# Side-chain substitutions in an antibody Fv against a Pseudomonas metallopeptidase domain

A tyrosine projects from a loop of the target, and both chains of the starting antibody Fv close around it. The target is an M10 family metallopeptidase C-terminal domain-containing protein from Pseudomonas, possibly represented here by a single domain. All structures and changes in binding come from computation, not experiment.

Target sequence: LRGGGGADVFVYDKASDSTVANADLITDFVSGRDRIDLTGLSQDTRTQLRLVHAYTGRAGDTVVRFNAYSNRYFVAIDLTGDGQTDFLLKSTRVIRPQDISGLTTSRYASG

Starting Fv: VH: EVQLVESGGGLIQPGGSLRLSCAASGLNFGEFDFSWVRQAPGKGLEWVSVLGDGGSTYYAGSVKGRFTISRDNSKNTLYLQMNSLRAEDTAVYYCARHDTFGYLDVWGQGTTVTVSS VL: DIQMTQSPSSLSASVGDRVTITCRASQSVSSYLNWYQQKPGKAPKLLIYAASKLQSGVPSRFSGSGSGTDFTLTISSLQPEDFATYYCQQSKSELLLTFGPGTKVDIK

Folding the sequences together gives this model.
Amino acid sequence: LRGGGGADVFVYDKASDSTVANADLITDFVSGRDRIDLTGLSQDTRTQLRLVHAYTGRAGDTVVRFNAYSNRYFVAIDLTGDGQTDFLLKSTRVIRPQDISGLTTSRYASG
Amino acid sequence: EVQLVESGGGLIQPGGSLRLSCAASGLNFGEFDFSWVRQAPGKGLEWVSVLGDGGSTYYAGSVKGRFTISRDNSKNTLYLQMNSLRAEDTAVYYCARHDTFGYLDVWGQGTTVTVSS
Amino acid sequence: DIQMTQSPSSLSASVGDRVTITCRASQSVSSYLNWYQQKPGKAPKLLIYAASKLQSGVPSRFSGSGSGTDFTLTISSLQPEDFATYYCQQSKSELLLTFGPGTKVDIK
Repeated sequence: LRGGGGADVFVYDKASDSTVANADLITDFVSGRDRIDLTGLSQDTRTQLRLVHAYTGRAGDTVVRFNAYSNRYFVAIDLTGDGQTDFLLKSTRVIRPQDISGLTTSRYASG
Repeated sequence: EVQLVESGGGLIQPGGSLRLSCAASGLNFGEFDFSWVRQAPGKGLEWVSVLGDGGSTYYAGSVKGRFTISRDNSKNTLYLQMNSLRAEDTAVYYCARHDTFGYLDVWGQGTTVTVSS
Repeated sequence: DIQMTQSPSSLSASVGDRVTITCRASQSVSSYLNWYQQKPGKAPKLLIYAASKLQSGVPSRFSGSGSGTDFTLTISSLQPEDFATYYCQQSKSELLLTFGPGTKVDIK
């Protein structure tokens, strides 16, 4: 996906909007200017999304990291608490947790 | 159901070349990272190469410069071109799909490469 | 370059025994440690991911624990189908996948 000029908001309302099998790729994201809005996803799944370093087995665990093999930044969410990624978003540019609406920041949990 | 099937193994003399194939089904090939992993007779698993979904390639030092990983997304197929083969390349070669966090969650059945005079 | 070791290299056990296999990484891999089971003549199969999470379809007698550098795979009550070689693998360094040398579990 490519946003236009200016500040863009990338909105995700359902888990099926960006899956492991068919993940969106944002190619022009600008951290600090653009936003990823996951509030709809949180509401649709009735799951509070929380930032973690690694999945802990709780529904809503959200990891924001870089994959060096793919050269992609990603946002991965375990929506059901089974340790499997249910929502996956990719970017060619950095996404930081503060760019994400609907994400509760907390201390990183150890697995 | 996701499946990976390797082919192209065989007997080859030292210095020769082979191309291995890994046909994928049940998935969109361009969405995933894939590795080749080999296992010499009686030995453990050794990672060989990875192809990232963005096209980046990485190789173990023992094969760098001799092996080339590639793909054809229209055929859902991963390749390993092996040149300048040596006796120590004798192994079963597996292709495997990466999960987002790097573990290998789907494996093929393997194809055997024997490099012998 | 992360080196992985496993202990023991092999063991013999009876059906019903509790089996424990350890894996050590030369530097911290956090919880990015996975376990694979391989039976003779077969491809490896993912058993445990993220140190402690069971892959779908894996029996609950398998469990994983640990973080950082020291990890354990436990089979609480060994079954005939569990005789195999077990490999740990770190996935923290996305450019350098590293497997442990394997632990063979034989029937006695």

Numbering runs sequentially along each chain. Antibody residues carry the prefix VH or VL, and unprefixed residues belong to the target. The tyrosine is Y69, flanked by a strand surface that includes V63, R65 and F74 and, further off, a loop from V20 to A23. Each variant is compared with the reference, the best design so far, which is initially the starting Fv.

## VH T100→V

Under VH T100→V, the interface is predicted to become weaker. The CDR-H3 threonine rests against F74. Valine keeps its branched shape and trades the hydroxyl for a methyl, which ought to suit an aromatic neighbor, yet the variant cannot be placed reliably. The contacts do not explain this.

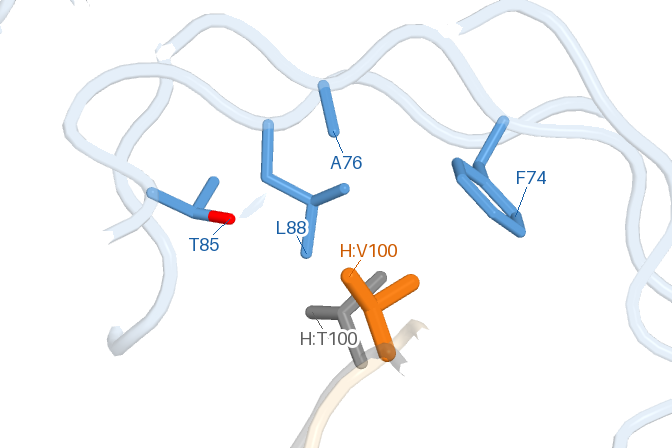
VH T100→V near F74 and L88, with the old side chain in gray, the new one in orange and target residues in blue. Each close-up shows one of several predicted models, with close polar atoms joined by dashes; the text follows the consensus of the predictions, so the two can differ.

## VL L95→I

With VL L95→I in place, the binder is expected to underperform the reference. This CDR-L3 leucine hydrogen-bonds to Y69 through its backbone, whereas the variant's binding mode is uncertain. Isoleucine branches closer to the main chain and may disturb the loop geometry behind that bond.

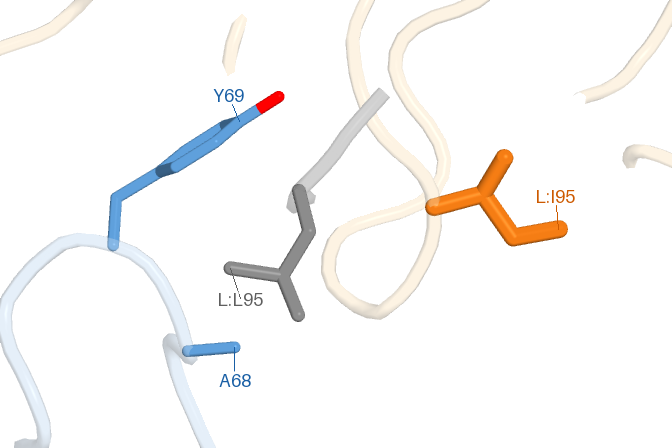
VL L95→I beside A68 and Y69, overlaid on the reference pose.

## VH S56→L

The VH S56→L variant is predicted to bind worse. The CDR-H2 serine only grazes Y69 and N71, and no dependable pose emerges with leucine. A larger, nonpolar side chain may fit poorly at this partly polar rim.

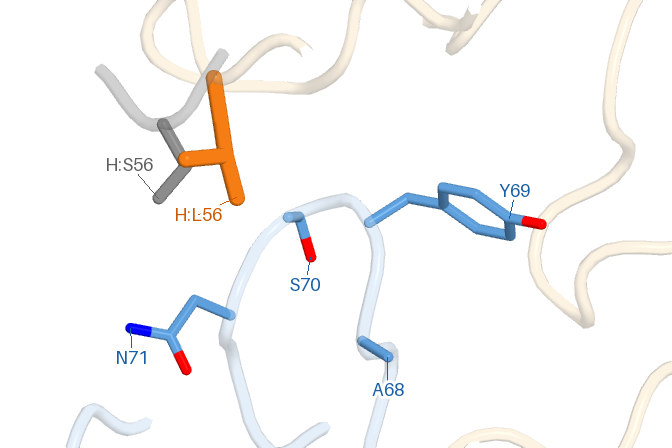
VH S56→L beside the target segment from A68 to N71.

## VL L95→E

VL L95→E weakens the predicted interface and leaves the pose unresolved. Glutamate could in principle make the same backbone bond to Y69. Since both a charged and a nonpolar replacement fare worse, leucine's particular shape probably helps support the loop.

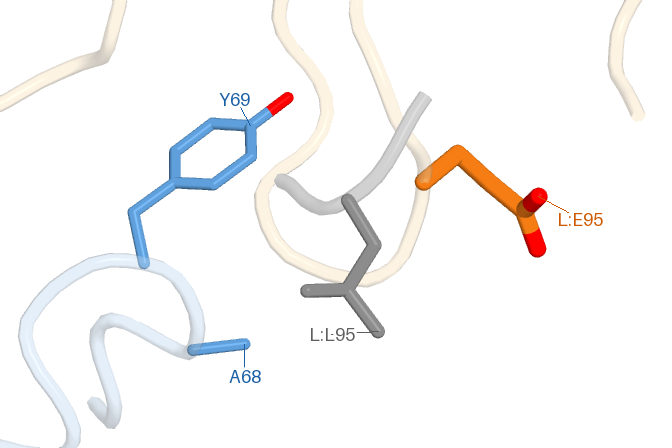
VL L95→E near A68 and Y69, superposed on the reference pose.

## VH F101→I

Carrying VH F101→I, the binder falls behind the reference in prediction. The CDR-H3 phenylalanine lies against Y55, V63 and F74, a hydrophobic patch well suited to a flat ring. The isoleucine variant has no well-defined placement, plausibly because it cannot span that patch.

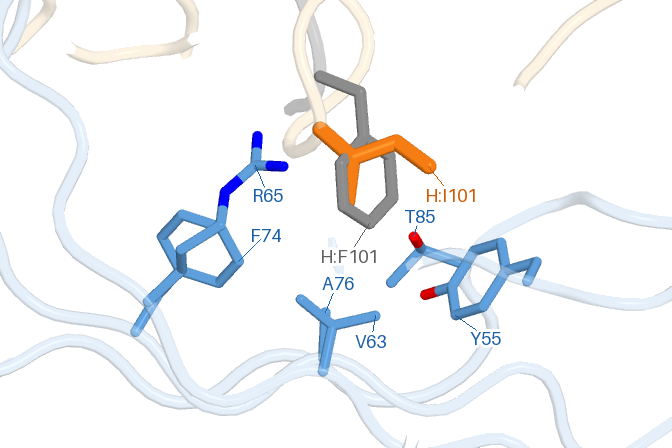
VH F101→I among Y55, V63, R65 and F74.

## VH F32→G

For VH F32→G, computed binding is worse. The CDR-H1 phenylalanine covers V20. Glycine removes the ring and makes the backbone more flexible, and either effect could account for the variant's uncertain pose.

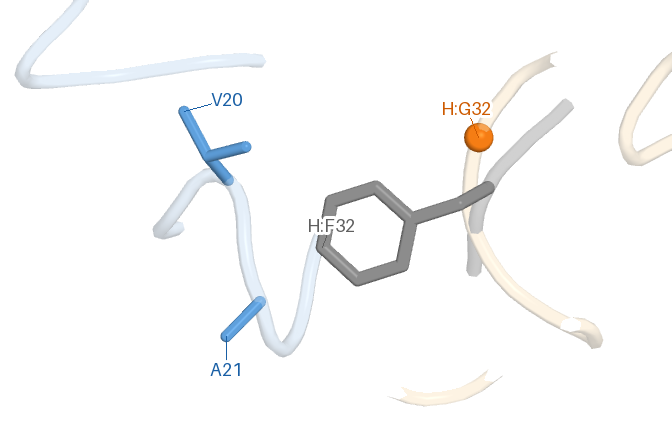
VH F32→G next to V20 and A21.

## VH E31→D

Under VH E31→D, the modelled interface becomes weaker. The CDR-H1 glutamate lies along A21 and N22 and hydrogen-bonds to the backbone of A23, while its own backbone bonds to K90. Aspartate yields no trustworthy pose. It retains the charge but is one methylene shorter, so reach may matter here.

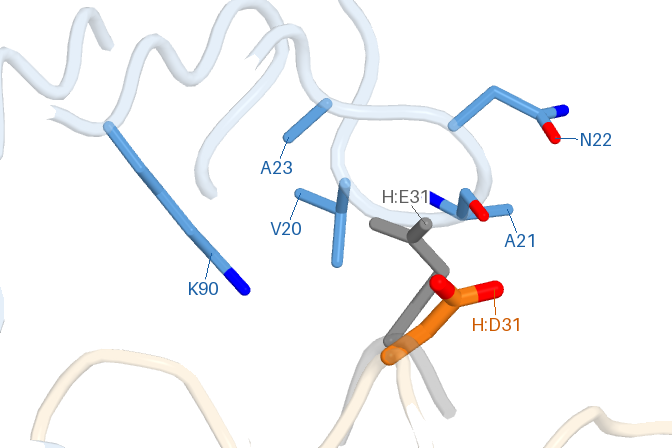
VH E31→D with the V20 to A23 loop and K90.

## VH G52→Q

With VH G52→Q, the binder is predicted to trail the reference. This CDR-H2 glycine makes only glancing contact with Y69 and S70, and the variant's position on the target is unclear. There may be too little room for a long side chain.

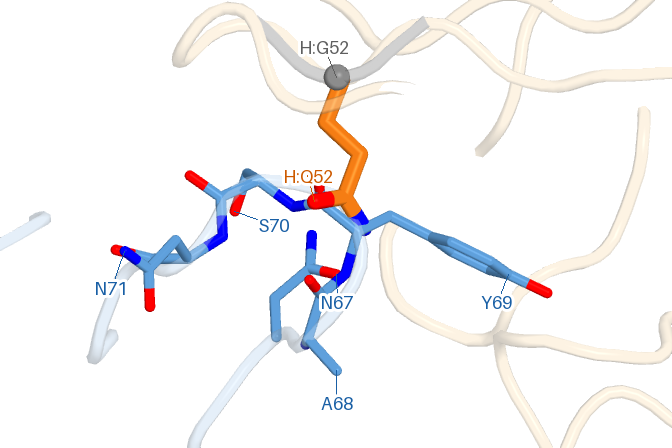
VH G52→Q beside the target segment from N67 to N71, laid onto the reference pose.

## VL K53→N

The VL K53→N variant is expected to bind less well. The CDR-L2 lysine only brushes Y55, T56 and G57, yet the shorter, neutral asparagine leaves the complex without a convincing pose. Such marginal contacts offer no explanation.

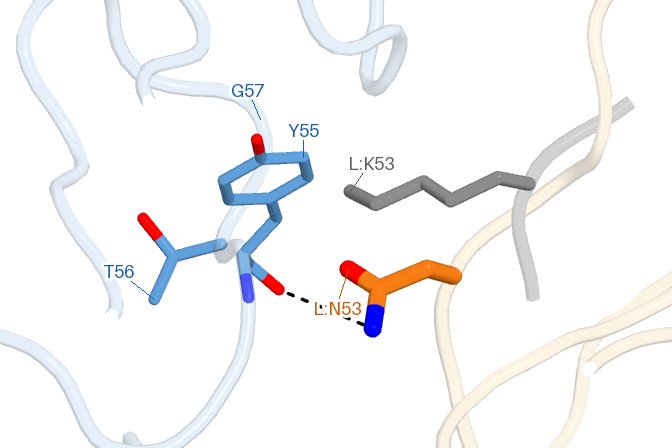
VL K53→N near Y55, T56 and G57.

## VH H98→I

VH H98→I makes the predicted interface weaker. The CDR-H3 histidine sits against Y69, and the variant cannot be positioned with confidence. Isoleucine lacks both the flat ring and the polar nitrogens, which may be needed beside the tyrosine or within the antibody.

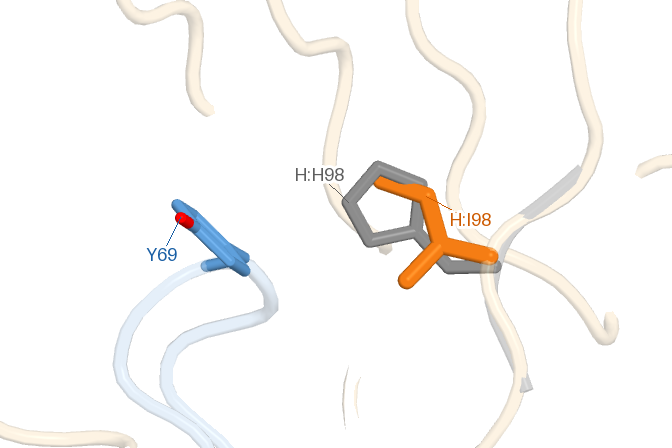
VH H98→I next to Y69, overlaid on the reference pose.

## VH E31→Q and VH T100→V

With VH E31→Q and VH T100→V together, the binder is predicted to outperform the reference by a wide margin. Glutamine preserves the glutamate's contacts with A21, N22, A23 and K90, while valine touches L88 as well as F74. Elsewhere, VH D33 gains contact with S70 and VH D53 a salt bridge with R72, while VH H98 loses its packing against Y69 and VL Y49 its hydrogen bond to Q84.

Because the valine alone fares worse, glutamine evidently helps in its presence, perhaps by keeping glutamate's reach without the cost of burying a charge. Glutamine is not tested alone, so the valine's share is unknown. Both substitutions enter the new reference.

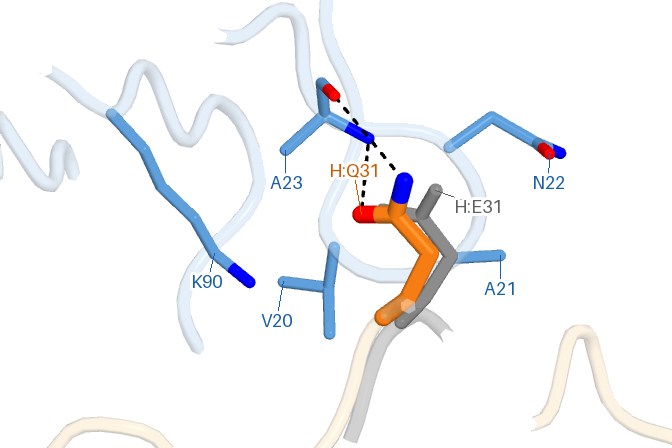
VH E31→Q against the V20 to A23 loop and K90.

## VH Q31→T and VL L96→I

The variant combining VH Q31→T and VL L96→I is predicted to bind far worse, and its pose is unreliable. Threonine is probably too short to reproduce the glutamine's bond to A23, echoing aspartate. VL L96 only skims Y69 in this reference, but isoleucine could distort CDR-L3. The two effects cannot be separated.

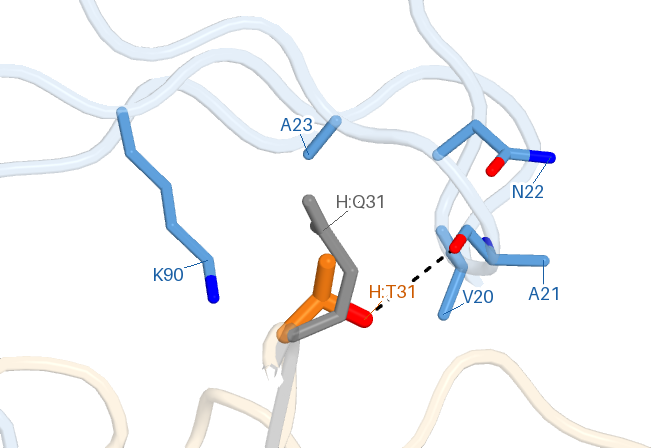
VH Q31→T beside A21, N22, A23 and K90.

## VH V50→L and VH F101→W

Under VH V50→L and VH F101→W, the computed interface becomes much weaker. The CDR-H2 valine abuts Y69, and the phenylalanine covers Y55, V63 and F74. Both replacements are larger and no credible pose results, which suggests crowding, though either could be responsible.

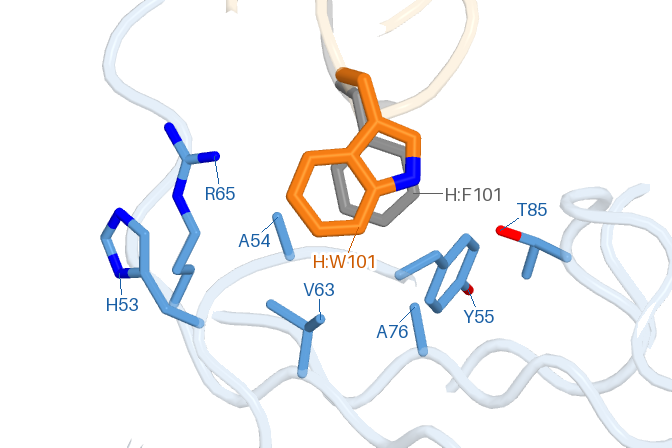
VH F101→W among Y55, V63, R65 and A76.

## VH N28→L

With VH N28→L in place, the binder is expected to fall short of the reference. The CDR-H1 asparagine hydrogen-bonds to N22, whereas leucine makes no persistent target contact. Although similar in size, it has no polar group to pair with the target's amide, which likely explains the loss.

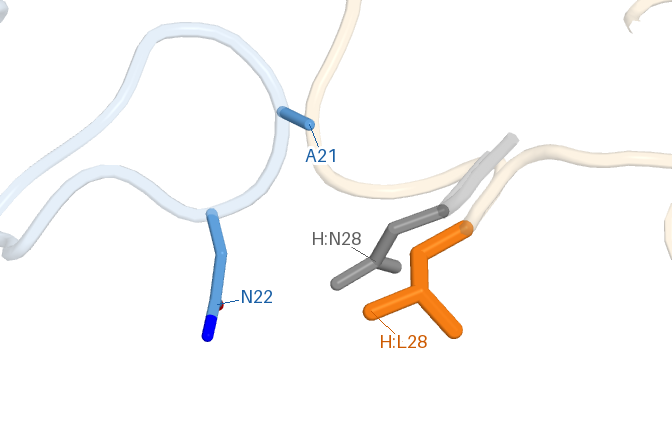
VH N28→L near A21 and N22.

## VL K53→S

The VL K53→S variant is predicted to bind better and becomes the reference. The lysine's faint contacts with Y55, T56 and G57 give way to an equally faint one with G83, so the contacts do not account for the gain. Asparagine also removes the charge yet fares worse, albeit in an earlier background, so serine's small size may matter more than its neutrality.

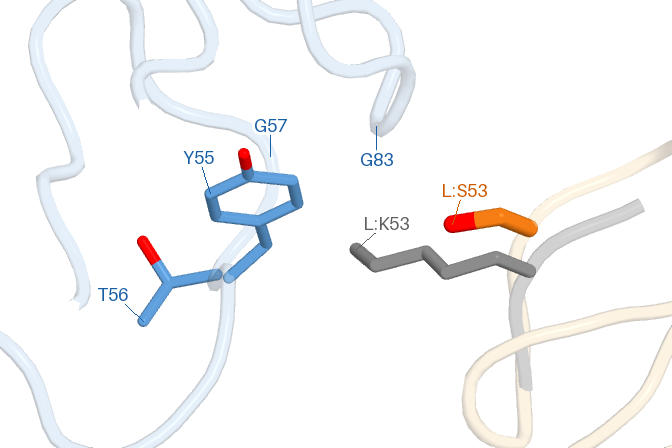
VL K53→S with Y55, T56, G57 and G83.

## VL S93→K

Under VL S93→K, the interface is predicted to weaken greatly. In the current reference, this CDR-L3 serine hydrogen-bonds to R65 and the backbone of F66. Lysine instead lies against N67 and Y69, and the pose shifts. VH D33 loses contact with S70, VH F101 with A76, and VL Y32 its bond to the backbone of H53. A long, positive side chain probably cannot occupy the serine's place beside an arginine.

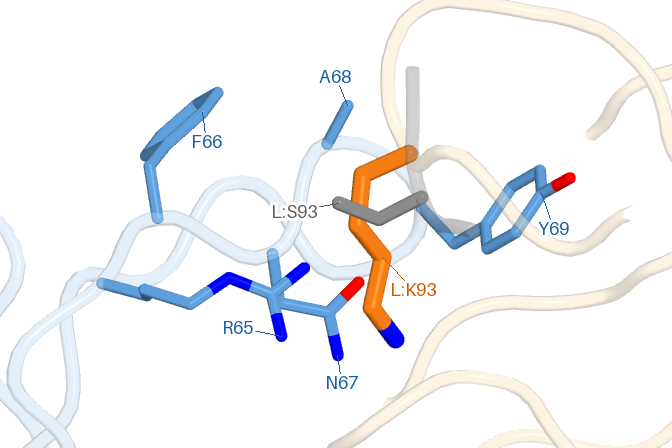
VL S93→K beside the target segment from R65 to Y69.

## VH V100→N

With VH V100→N, the binder underperforms the reference in prediction. Asparagine still meets F74 and L88, but a polar amide is presumably a poorer partner for them than valine. Hydrophobicity cannot be the whole account, since valine alone is also worse than the original threonine. A salt bridge between VL E94 and R65 disappears as well.

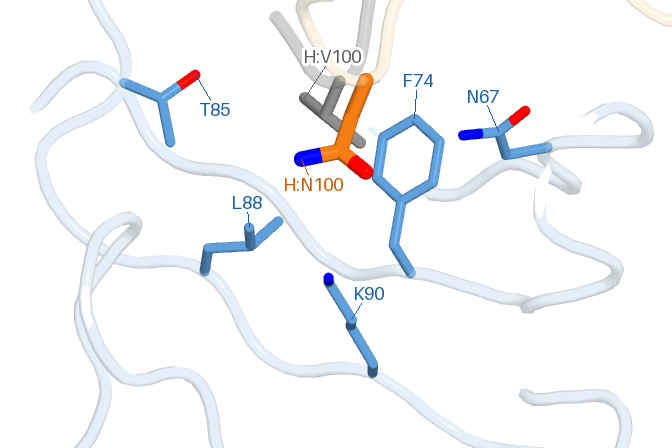
VH V100→N near F74, L88 and K90.

## VH Y58→W

For VH Y58→W, computed binding is better, and the substitution is retained. The CDR-H2 tyrosine hydrogen-bonds to the backbone of A68 and leans on Y69. Tryptophan gives up that bond but covers both residues, and its broader ring appears to more than compensate. The salt bridge from VL E94 to R65 is lost here too, suggesting that it is dispensable.

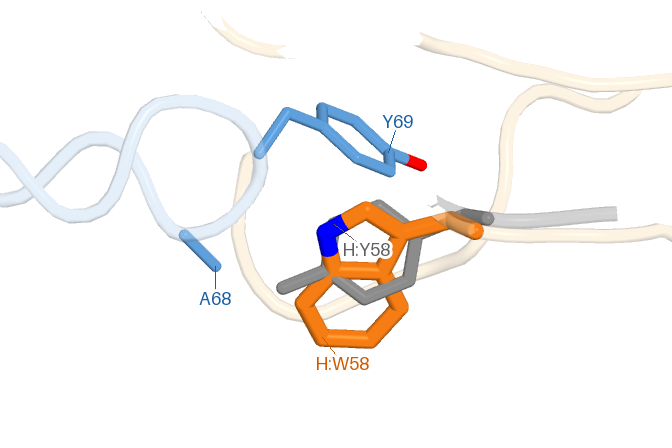
VH Y58→W against A68 and Y69.

## The resulting design

The best design carries VH E31→Q, VH Y58→W, VH T100→V and VL K53→S. It is predicted to bind far better than the starting Fv, and its interface is modelled with confidence.

Final Fv: VH: EVQLVESGGGLIQPGGSLRLSCAASGLNFGQFDFSWVRQAPGKGLEWVSVLGDGGSTWYAGSVKGRFTISRDNSKNTLYLQMNSLRAEDTAVYYCARHDVFGYLDVWGQGTTVTVSS VL: DIQMTQSPSSLSASVGDRVTITCRASQSVSSYLNWYQQKPGKAPKLLIYAASSLQSGVPSRFSGSGSGTDFTLTISSLQPEDFATYYCQQSKSELLLTFGPGTKVDIK

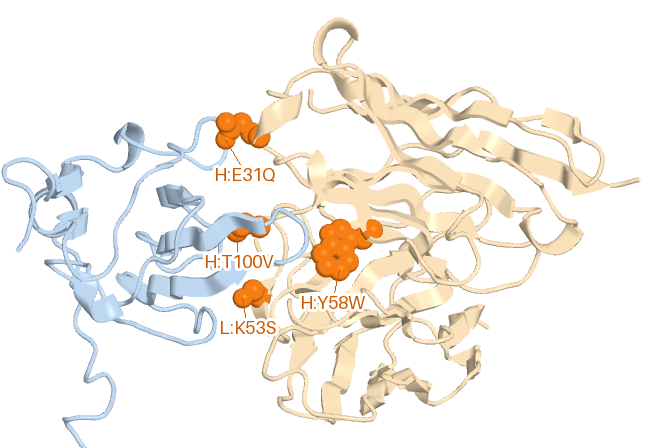
The final complex, with the target in pale blue, the binder in pale orange and side chains that differ from the start as orange spheres.

## What the target wants from a binder

The predictions favor enclosing Y69 with a broad aromatic ring at VH 58, a compact valine at VH 50 and backbone hydrogen bonds from the leucines VL L95 and VL L97. Nearby, they favor keeping VH G52 and VH S56 small and retaining VH H98. On the hydrophobic patch, the preferred arrangement is phenylalanine at VH 101 over Y55, V63, F74 and A76, with valine at VH 100 against F74 and L88, a benefit seen only alongside VH Q31.

The V20 to A23 loop is best matched by that long, neutral glutamine, a hydrogen-bonding asparagine at VH 28 and an aromatic ring at VH 32. In the final model, VH D53 pairs with R72 and K90, VH D33 bonds to N67, VL Y32 and VL S93 engage R65, and VL Y49 bonds to G83 and Q84. Of these, only VL S93 is probed by substitution. At the periphery, serine is preferred at VL 53.

The predictions argue against a long positive side chain beside R65, shorter residues at VH 31, replacing the rings at VH 32 or VH 101, and enlarging VH 50 and VH 101 together. Even conservative substitutions can be unfavorable, and their effect can depend on the rest of the interface.